Biochemist: The target is a DUF3870 domain-containing protein from Eubacteriales: MTVYDRNTVYFSAYAKLPCEMPSAHLNQNLDIGLIINYETGIVVGMSCTLITSDTKDFLKSIIVGYPIKELGIEPLIEEIKFRFLGASQKAVCVVLKATYEKYLAWMEAQFAKD

The starting nanobody, numbered sequentially along its chain, is: QVQLVESGGGLVQPGGSLRLSCAASGSDISGSHMGWYRQAPGKQRELVAHISNHGFTAYADSVKGRFTISRDNAKNTVYLQMNSLKPEDTAVYYCNEWRADEGNKDKSSLSGYISWGQGTQVTVSS

A model of the two together, with the target as the first chain:
């Protein structure tokens, strides 16, 4: 089991899978979580409801290590659009943007006054 | 053990150019995300440029259009080309590496996938 640093926080969101996707009859929602170290601003882990471990590992190779605090979400989205050409690409991008917005809201609530 | 060694810093006049290098040993950077950061005296370390393991780049707004990050995986090296330098670019420049999921045997140190160099000084002054 992976043990995360005390400065890490988990954020997640979901989106509906497109009706034409092969996985639609198995799972109606794509759920993605990001584990972010709020001190370094780097994504240190992720989870998702994609079925195959290879698909999860491919997305993980793009997303984990990304400096989300300083760069925001859009450079990450651009790489996913270029490299992840699966049927769930749009849903992945939607969920990642939603998860990022939760991270921003949390960071503002915790550190805006300090 | 992973070592990152920066070079190419120095003193340059405003408007000038420098090229920084970051040579890695103890790891193969081809699977890694790489970045350049800088820290001026009395300020926090800030990201300057990022290059993904696949070559996608992103930059801090303050350096867009002036700085270019690149990688040469065959030489295990990352570069930062700095053009149109300004006095506010004066800082110690550090490179970093985020290695993808590899044998992290210490259950308390997942954030230890980051390795940092010792830094190279860049001074922009007339």
């Amino acid at each position: 089991m992976t043990v995360y640093d005390r400065n890490t926080v988990y954020f997640s969101a979901y989106a509906k899978l497109p009706c034409e996707m092969p996985s639609a009859h198995l799972n109606q929602n794509l759920d993605i979580g990001l584990i972010i170290n709020y001190e370094t601003g780097i994504v240190v882990g992720m989870s998702c409801t994609l079925i195959t471990s290879d698909t999860k590992d491919f997305l993980k190779s793009i997303i984990v290590g990304y400096p989300i605090k300083e760069l925001g979400i859009e450079p990450l989205i651009e790489e996913i659009k270029f490299r992840f050409l699966g049927a769930s690409q749009k849903a992945v991008c939607v969920v990642l943007k939603a998860t990022y917005e939760k991270y921003l809201a949390w960071m503002e609530a915790q550190f805006a006054k300090d | 053990q992973v070592q990152l060694v920066e070079s190419g810093g120095g003193l340059v006049q405003p408007g000038g150019s420098l090229r920084l290098s970051c040579a890695a040993s103890g790891s193969d950077i081809s699977g890694s995300h790489m970045g350049w950061y800088r820290q001026a005296p009395g300020k926090q370390r800030e990201l300057v440029a990022h290059i993904s393991n696949h070559g996608f780049t992103a930059y801090a707004d303050s350096v867009k259009g002036r700085f270019t990050i690149s990688r040469d995986n065959a030489k295990n090296t990352v570069y930062l080309q700095m053009n149109s330098l300004k006095p506010e670019d004066t800082a110690v420049y550090y490179c970093n590496e985020w290695r993808a999921d590899e044998g992290n045997k210490d259950k308390s140190s997942l954030s230890g996938y980051i390795s940092w160099g010792q830094g190279t000084q860049v001074t922009v002054s007339s």

Structural biologist: Every structure and every effect on binding here is a computational prediction rather than a measurement.

Biochemist: Does a mutant with tyrosine in place of His54, glycine in place of Lys107 and threonine in place of Gly112 grip more tightly?

Structural biologist: The prediction is yes, so it becomes the parent. In CDR2, Tyr54 adds the target's Phe82 to histidine's contact with Arg83, plausibly through its larger ring. In CDR3, Thr112 gains target Val64, while Gly107 gives up only a faint contact. Binder Asn53 also gains a hydrogen bond to the target's Ser61 backbone. No single substitution can take the credit.

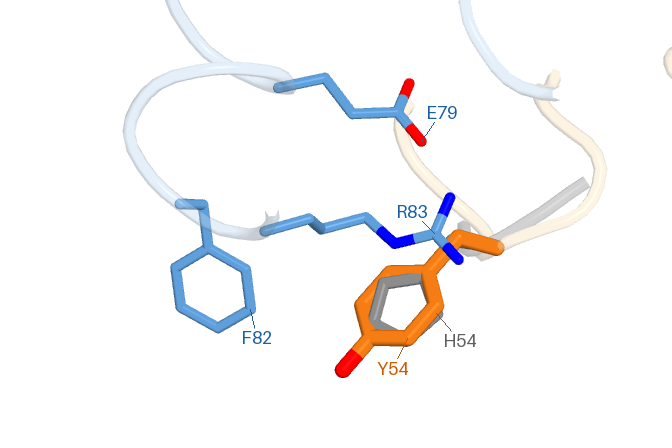
Tyrosine in place of His54 near target Glu79, Phe82 and Arg83, with the old side chain gray, the new orange and target residues blue. Only one of the repeated predictions is pictured each time, with dashes for its possible hydrogen bonds; some don't hold up in repeat predictions, and the text doesn't count them.

Biochemist: Would lysine in place of His50, isoleucine in place of Phe56 and tyrosine in place of Ser109 be a step backward?

Structural biologist: Yes, predicted binding worsens sharply, with no reliable pose. In the parent, CDR2's His50 rests on target Pro67 and Leu71, and Phe56 on target Glu78, Glu79 and Phe82. Losing either flat ring could be responsible.

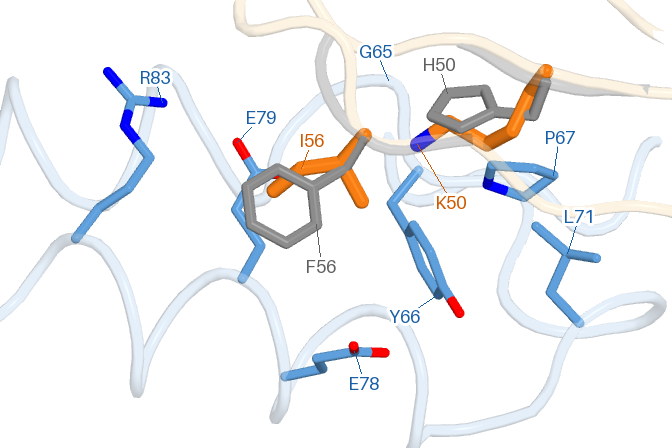
Lysine in place of His50 and isoleucine in place of Phe56, overlaid on the parent's pose near target Pro67, Leu71 and Glu79.

Biochemist: With glutamine in place of Ser109, does the binder become less sticky?

Structural biologist: No, it is modelled as equally sticky, so the parent stays. Serine only grazes target Thr2 and Lys60, whereas the longer glutamine hydrogen-bonds to Thr2. Binder Leu110 loses Lys60, however, perhaps cancelling the gain.

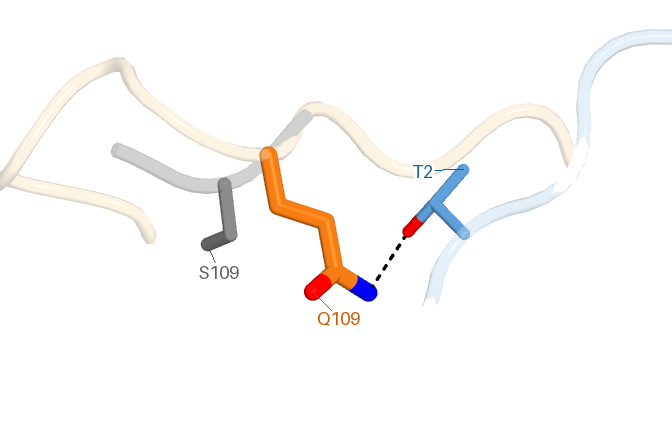
Glutamine in place of Ser109, beside target Thr2.

Biochemist: Do phenylalanine in place of Asn96, tryptophan in place of Gly107 and lysine in place of Leu110 tighten the hold?

Structural biologist: Seemingly not; the predicted grip loosens greatly, and the binder cannot be placed with confidence. The two bulky rings may disturb CDR3, and Lys110 puts a positive charge where leucine touched the target's Lys60.

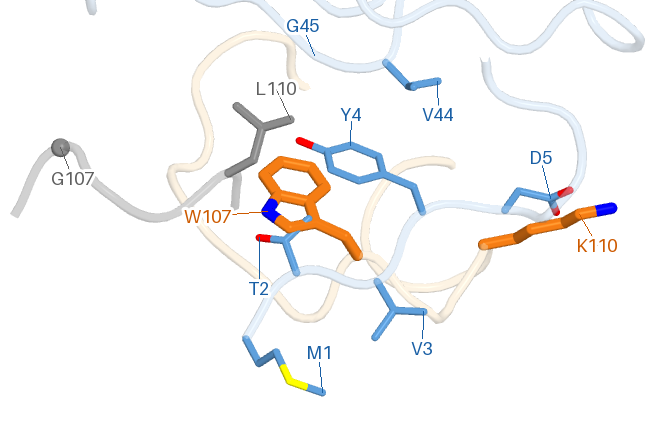
Lysine in place of Leu110 and tryptophan in place of Gly107, overlaid on the parent's pose near target Thr2, Val3 and Val44.

Biochemist: Are asparagine in place of His50, threonine in place of Asn53 and tryptophan in place of Leu110 a setback?

Structural biologist: Yes, a large predicted one, and the binder docks differently. Asn50 merely brushes target Pro75 instead of covering Pro67 and Leu71, and Thr53 loses the bond to target Ser61. Trp110 finds target Val64 and Gly65, apparently without compensating.

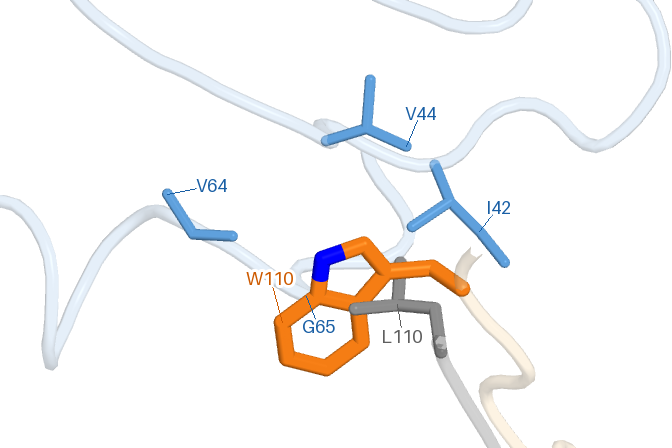
Tryptophan in place of Leu110 near target Val64 and Gly65, with the parent overlaid on the new pose.

Biochemist: Is stickiness lost with glycine in place of Asn53, phenylalanine in place of Tyr54 and tyrosine in place of Phe56?

Structural biologist: Yes, the binder is expected to be far less sticky, and its placement is uncertain. The aromatic swaps, both beside target Phe82, only remove or add a hydroxyl, while glycine deletes a side chain and may loosen CDR2. Their effects cannot be separated.

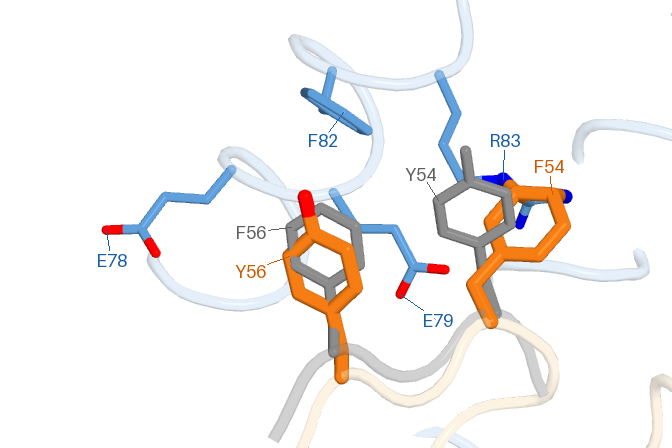
Tyrosine in place of Phe56 and phenylalanine in place of Tyr54, near target Glu79, Phe82 and Arg83.

Biochemist: Does the grip strengthen with aspartate in place of Asn53, tryptophan in place of Tyr54 and histidine in place of Ile114?

Structural biologist: Seemingly not; it is computed to weaken drastically, with no dependable pose. Aspartate lacks asparagine's donor group, which may matter for the bond to target Ser61, and tryptophan may crowd target Phe82 and Arg83. Ile114 has no lasting contact in this parent.

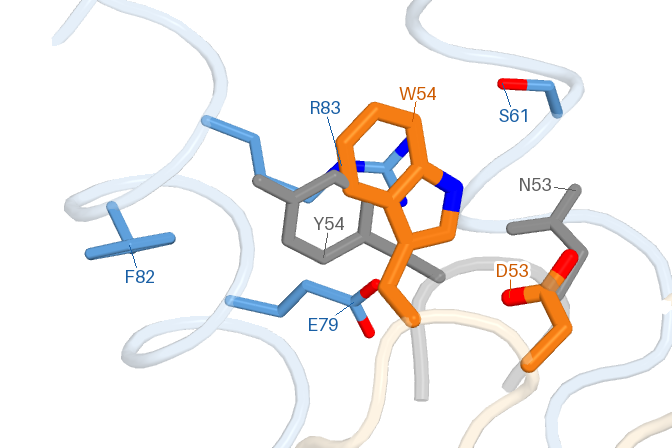
Tryptophan in place of Tyr54 and aspartate in place of Asn53, near target Ser61, Phe82 and Arg83.

Biochemist: Would aspartate in place of His50, glycine in place of Ser109 and tyrosine in place of Leu110 set us back?

Structural biologist: Yes, predicted binding falls steeply, and no convincing complex forms. A carboxylate probably suits the target's nonpolar Pro67 and Leu71 poorly, though the CDR3 substitutions near target Lys60 could also contribute.

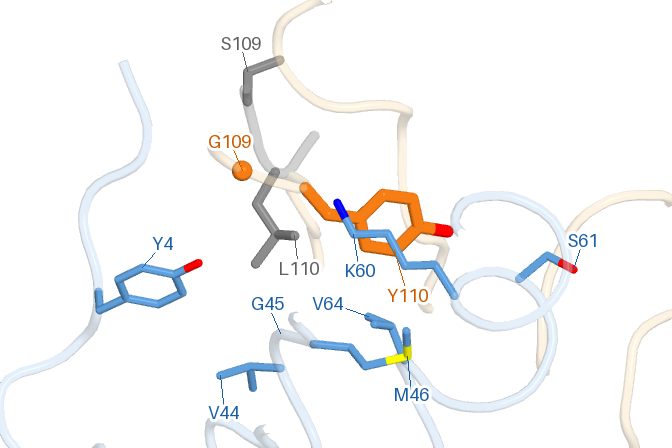
Tyrosine in place of Leu110 and glycine in place of Ser109, overlaid on the parent's pose near target Val44, Lys60 and Val64.

Biochemist: With arginine in place of Gly103, is the binder less sticky?

Structural biologist: No, its predicted stickiness is about the same, and the parent stays. Neither residue at this CDR3 position engages the target steadily, so the added charge presumably faces solvent.

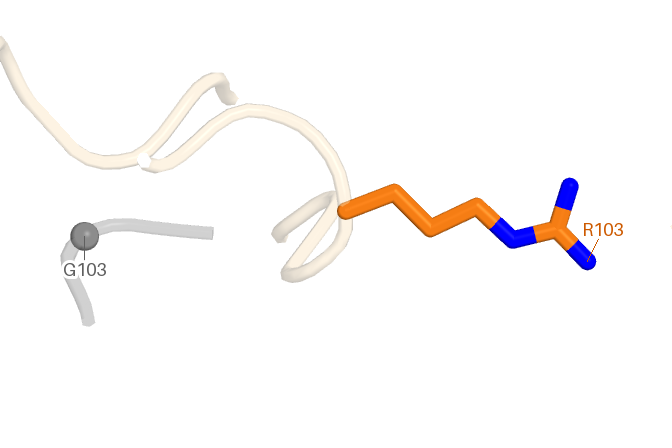
Arginine in place of Gly103, with the parent overlaid on the new pose and no target residue close enough to draw.

Biochemist: Does methionine in place of Phe56 give a firmer hold?

Structural biologist: Seemingly not; the modelled hold is far weaker, and the pose becomes unreliable. This substitution stands alone, so hydrophobicity is evidently not enough here. The rigid phenyl ring probably fits against target Glu78, Glu79 and Phe82 as a flexible chain cannot.

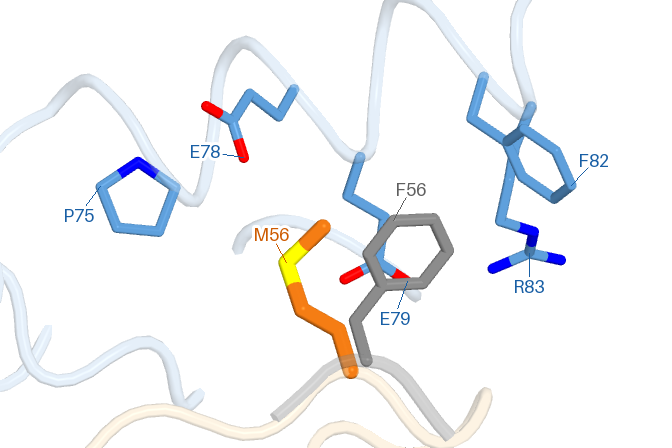
Methionine in place of Phe56, near target Glu78, Glu79 and Phe82.

Biochemist: Would glutamine in place of His33, serine in place of Tyr54 and glutamate in place of Gly107 be a step backward?

Structural biologist: Yes, a long one by prediction. In CDR1, Gln33 keeps histidine's bonds to the target's Ser61 and Val64 backbone but loses Ile62. Ser54 bonds to target Glu79 but loses Phe82, Glu107 finds no partner, and binder Asn53 releases Ser61. Lost packing may outweigh the new hydrogen bond.

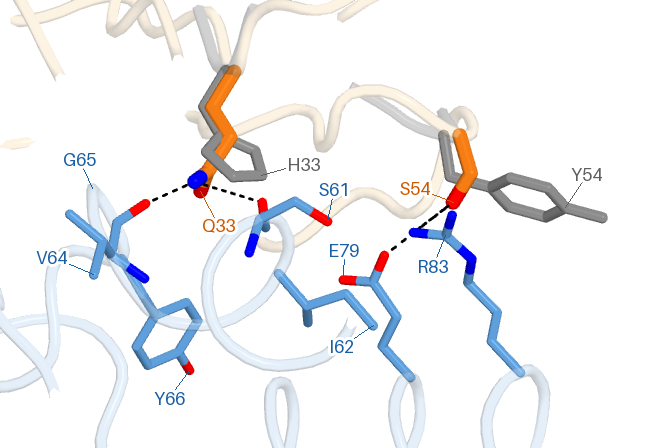
Glutamine in place of His33 and serine in place of Tyr54, near target Ser61, Val64, Glu79 and Arg83.

Biochemist: With tyrosine in place of Trp98, does stickiness drop?

Structural biologist: No, the binder is predicted to become stickier, and this is the new parent. In CDR3, tyrosine keeps target Val64 and Gly65 but gives up Ile42 and Val44. Binder His33 and Asn53 also lose contacts with target Ile62 and Ser61, respectively. The contacts don't explain the gain; perhaps the smaller ring fits more easily.

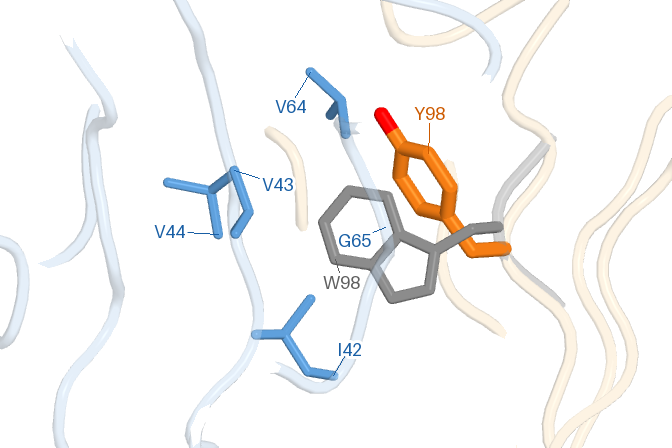
Tyrosine in place of Trp98, near target Ile42, Val44, Val64 and Gly65.

Biochemist: Do alanine in place of Ser52, methionine in place of Phe56 and lysine in place of Tyr113 improve the grip?

Structural biologist: Seemingly not; the computed grip is much looser, with no trustworthy pose. Alanine cannot make serine's hydrogen bond to target Glu79, and Tyr113 has no stable contact to lose. Met56, already damaging alone, is the likeliest cause.

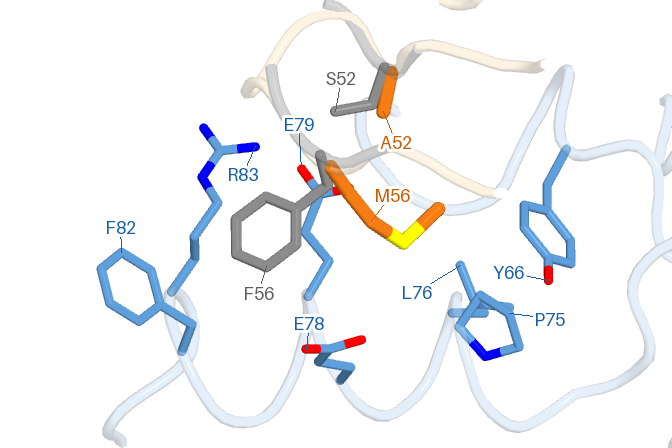
Methionine in place of Phe56 and alanine in place of Ser52, overlaid on the parent's pose near target Glu79 and Phe82.

Biochemist: Are asparagine in place of Ser52, histidine in place of Phe56 and arginine in place of Ala58 a backward move?

Structural biologist: Yes, predicted binding worsens greatly, and the docking is doubtful. Little Ala58 in CDR2 nestles against the target's helical Leu71 and Pro75, where arginine probably lacks room. Histidine also makes position 56 more polar, and asparagine may disrupt the bond to target Glu79.

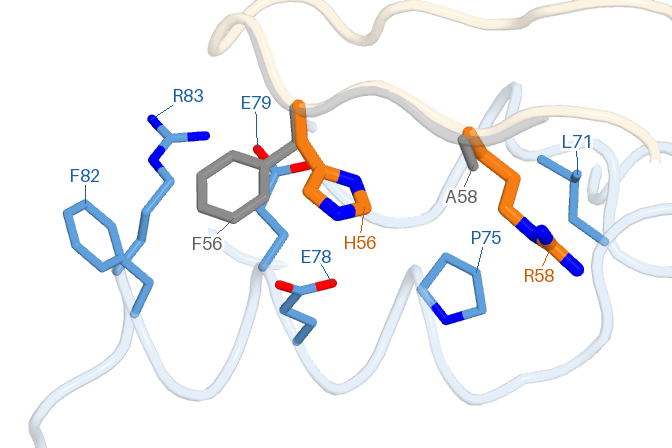
Arginine in place of Ala58 and histidine in place of Phe56, overlaid on the parent's pose near target Leu71, Pro75 and Glu79.

Biochemist: Is the binder less sticky with alanine in place of Ser52 and proline in place of both Asn104 and Leu110?

Structural biologist: No, it is expected to be about as sticky, so the parent stays. The pose shifts: Ala52 loses target Glu79, Pro104 sheds faint contacts, and Pro110 trades target Val44 for Thr2. Binder Tyr54 and Phe56 leave target Phe82 and gain Ile62 and Tyr66, respectively. Ser52's hydrogen bond thus looks dispensable.

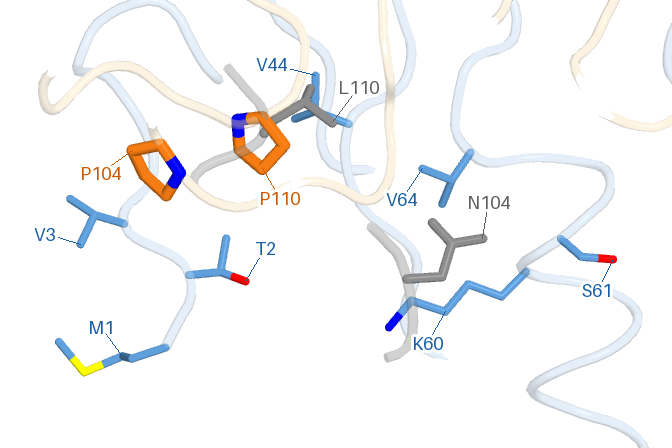
Proline in place of both Leu110 and Asn104, near target Thr2, Val44, Lys60 and Ser61.

Biochemist: Does glutamine in place of Tyr54 make it hold more tightly?

Structural biologist: Seemingly not; the predicted hold slackens badly. Glutamine keeps target Arg83, which binder Phe56 now also touches, but loses Phe82. In this pose, an aromatic partner for Phe82 appears valuable.

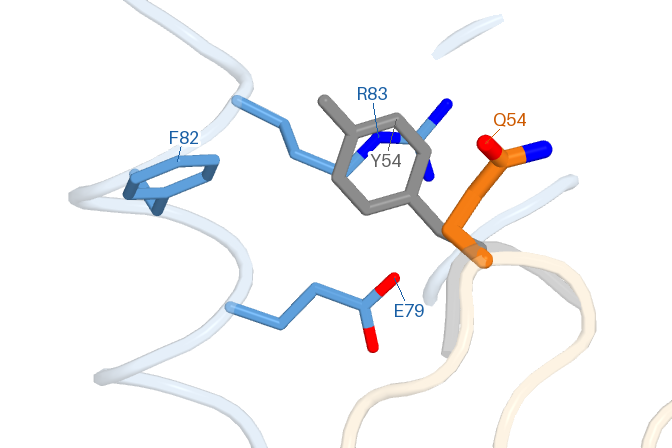
Glutamine in place of Tyr54, near target Glu79, Phe82 and Arg83.

Biochemist: Would glutamate in place of Tyr54, leucine in place of Ala100 and histidine in place of Ser109 be a step backward?

Structural biologist: No, a predicted step forward, making this the parent. The pose shifts, and Glu54 meets target Ser61 instead of Phe82 and Arg83, which may be why the ring can now go. In CDR3, Leu100 reaches the target's hydrophobic Val44 and Val64, where alanine only skimmed Ser61, and His109 settles against target Val3. Binder Phe56 gains target Ile62, Tyr66 and Pro75. That packing plausibly outweighs the lost hydrogen bonds to target Ser61 and Glu79 and His50's lost contact with target Leu71, though no substitution is isolated.

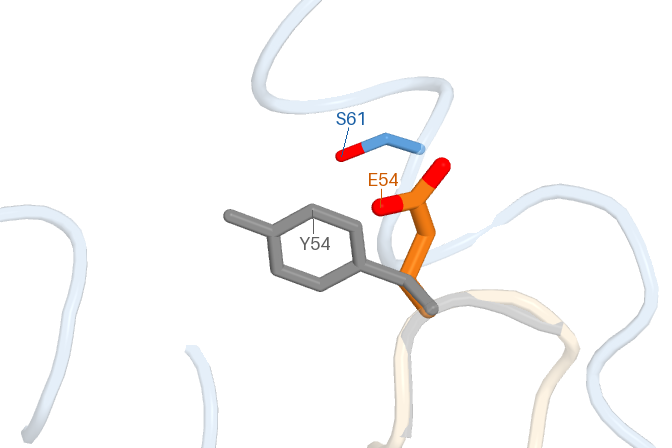
Glutamate in place of Tyr54 beside target Ser61, with the parent overlaid on the new pose.

Biochemist: Which design is best overall?

Structural biologist: That last mutant, carrying Glu54, Tyr98, Leu100, Gly107, His109 and Thr112. It is predicted to bind far better than the starting nanobody, with a confidently modelled interface: QVQLVESGGGLVQPGGSLRLSCAASGSDISGSHMGWYRQAPGKQRELVAHISNEGFTAYADSVKGRFTISRDNAKNTVYLQMNSLKPEDTAVYYCNEYRLDEGNKDGSHLSTYISWGQGTQVTVSS

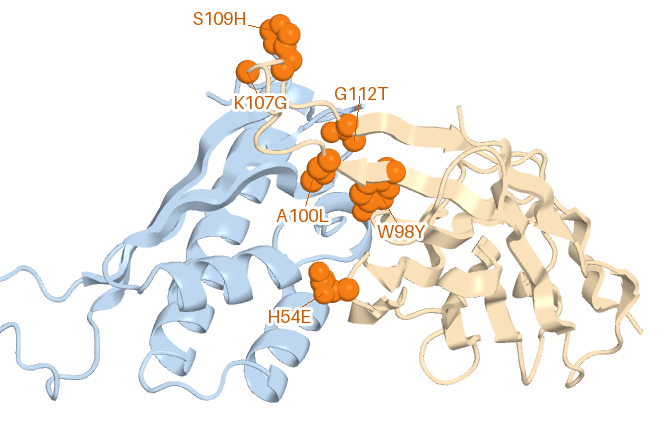
The final complex, with the target pale blue, the binder pale orange and side chains that differ from the start as orange spheres.

Biochemist: What does this target want from a binder?

Structural biologist: The predictions favor well-fitted nonpolar packing over extra hydrogen bonds. They keep phenylalanine at binder position 56, against target Ile62, Tyr66, Pro75, Leu76 and Glu79. Beside it, they favor His50 on target Pro67 and a small residue at 58 on target Pro75, although those were only changed in combinations. Framework Leu47, never varied, covers target Pro67, Glu70 and Leu71.

In CDR3, they prefer tyrosine to tryptophan at 98, where it finally touches target Ile42 and bonds to the Gly65 backbone, and they are consistent with a hydrophobic residue at 100 for target Val44 and Val64. Position 54 depends on the pose: tyrosine suits target Phe82, while glutamate is accommodated beside Ser61.

They argue against replacing Phe56, putting charge at 50 or bulk at 58, and expecting gains from positions such as 103 that stay clear of the target.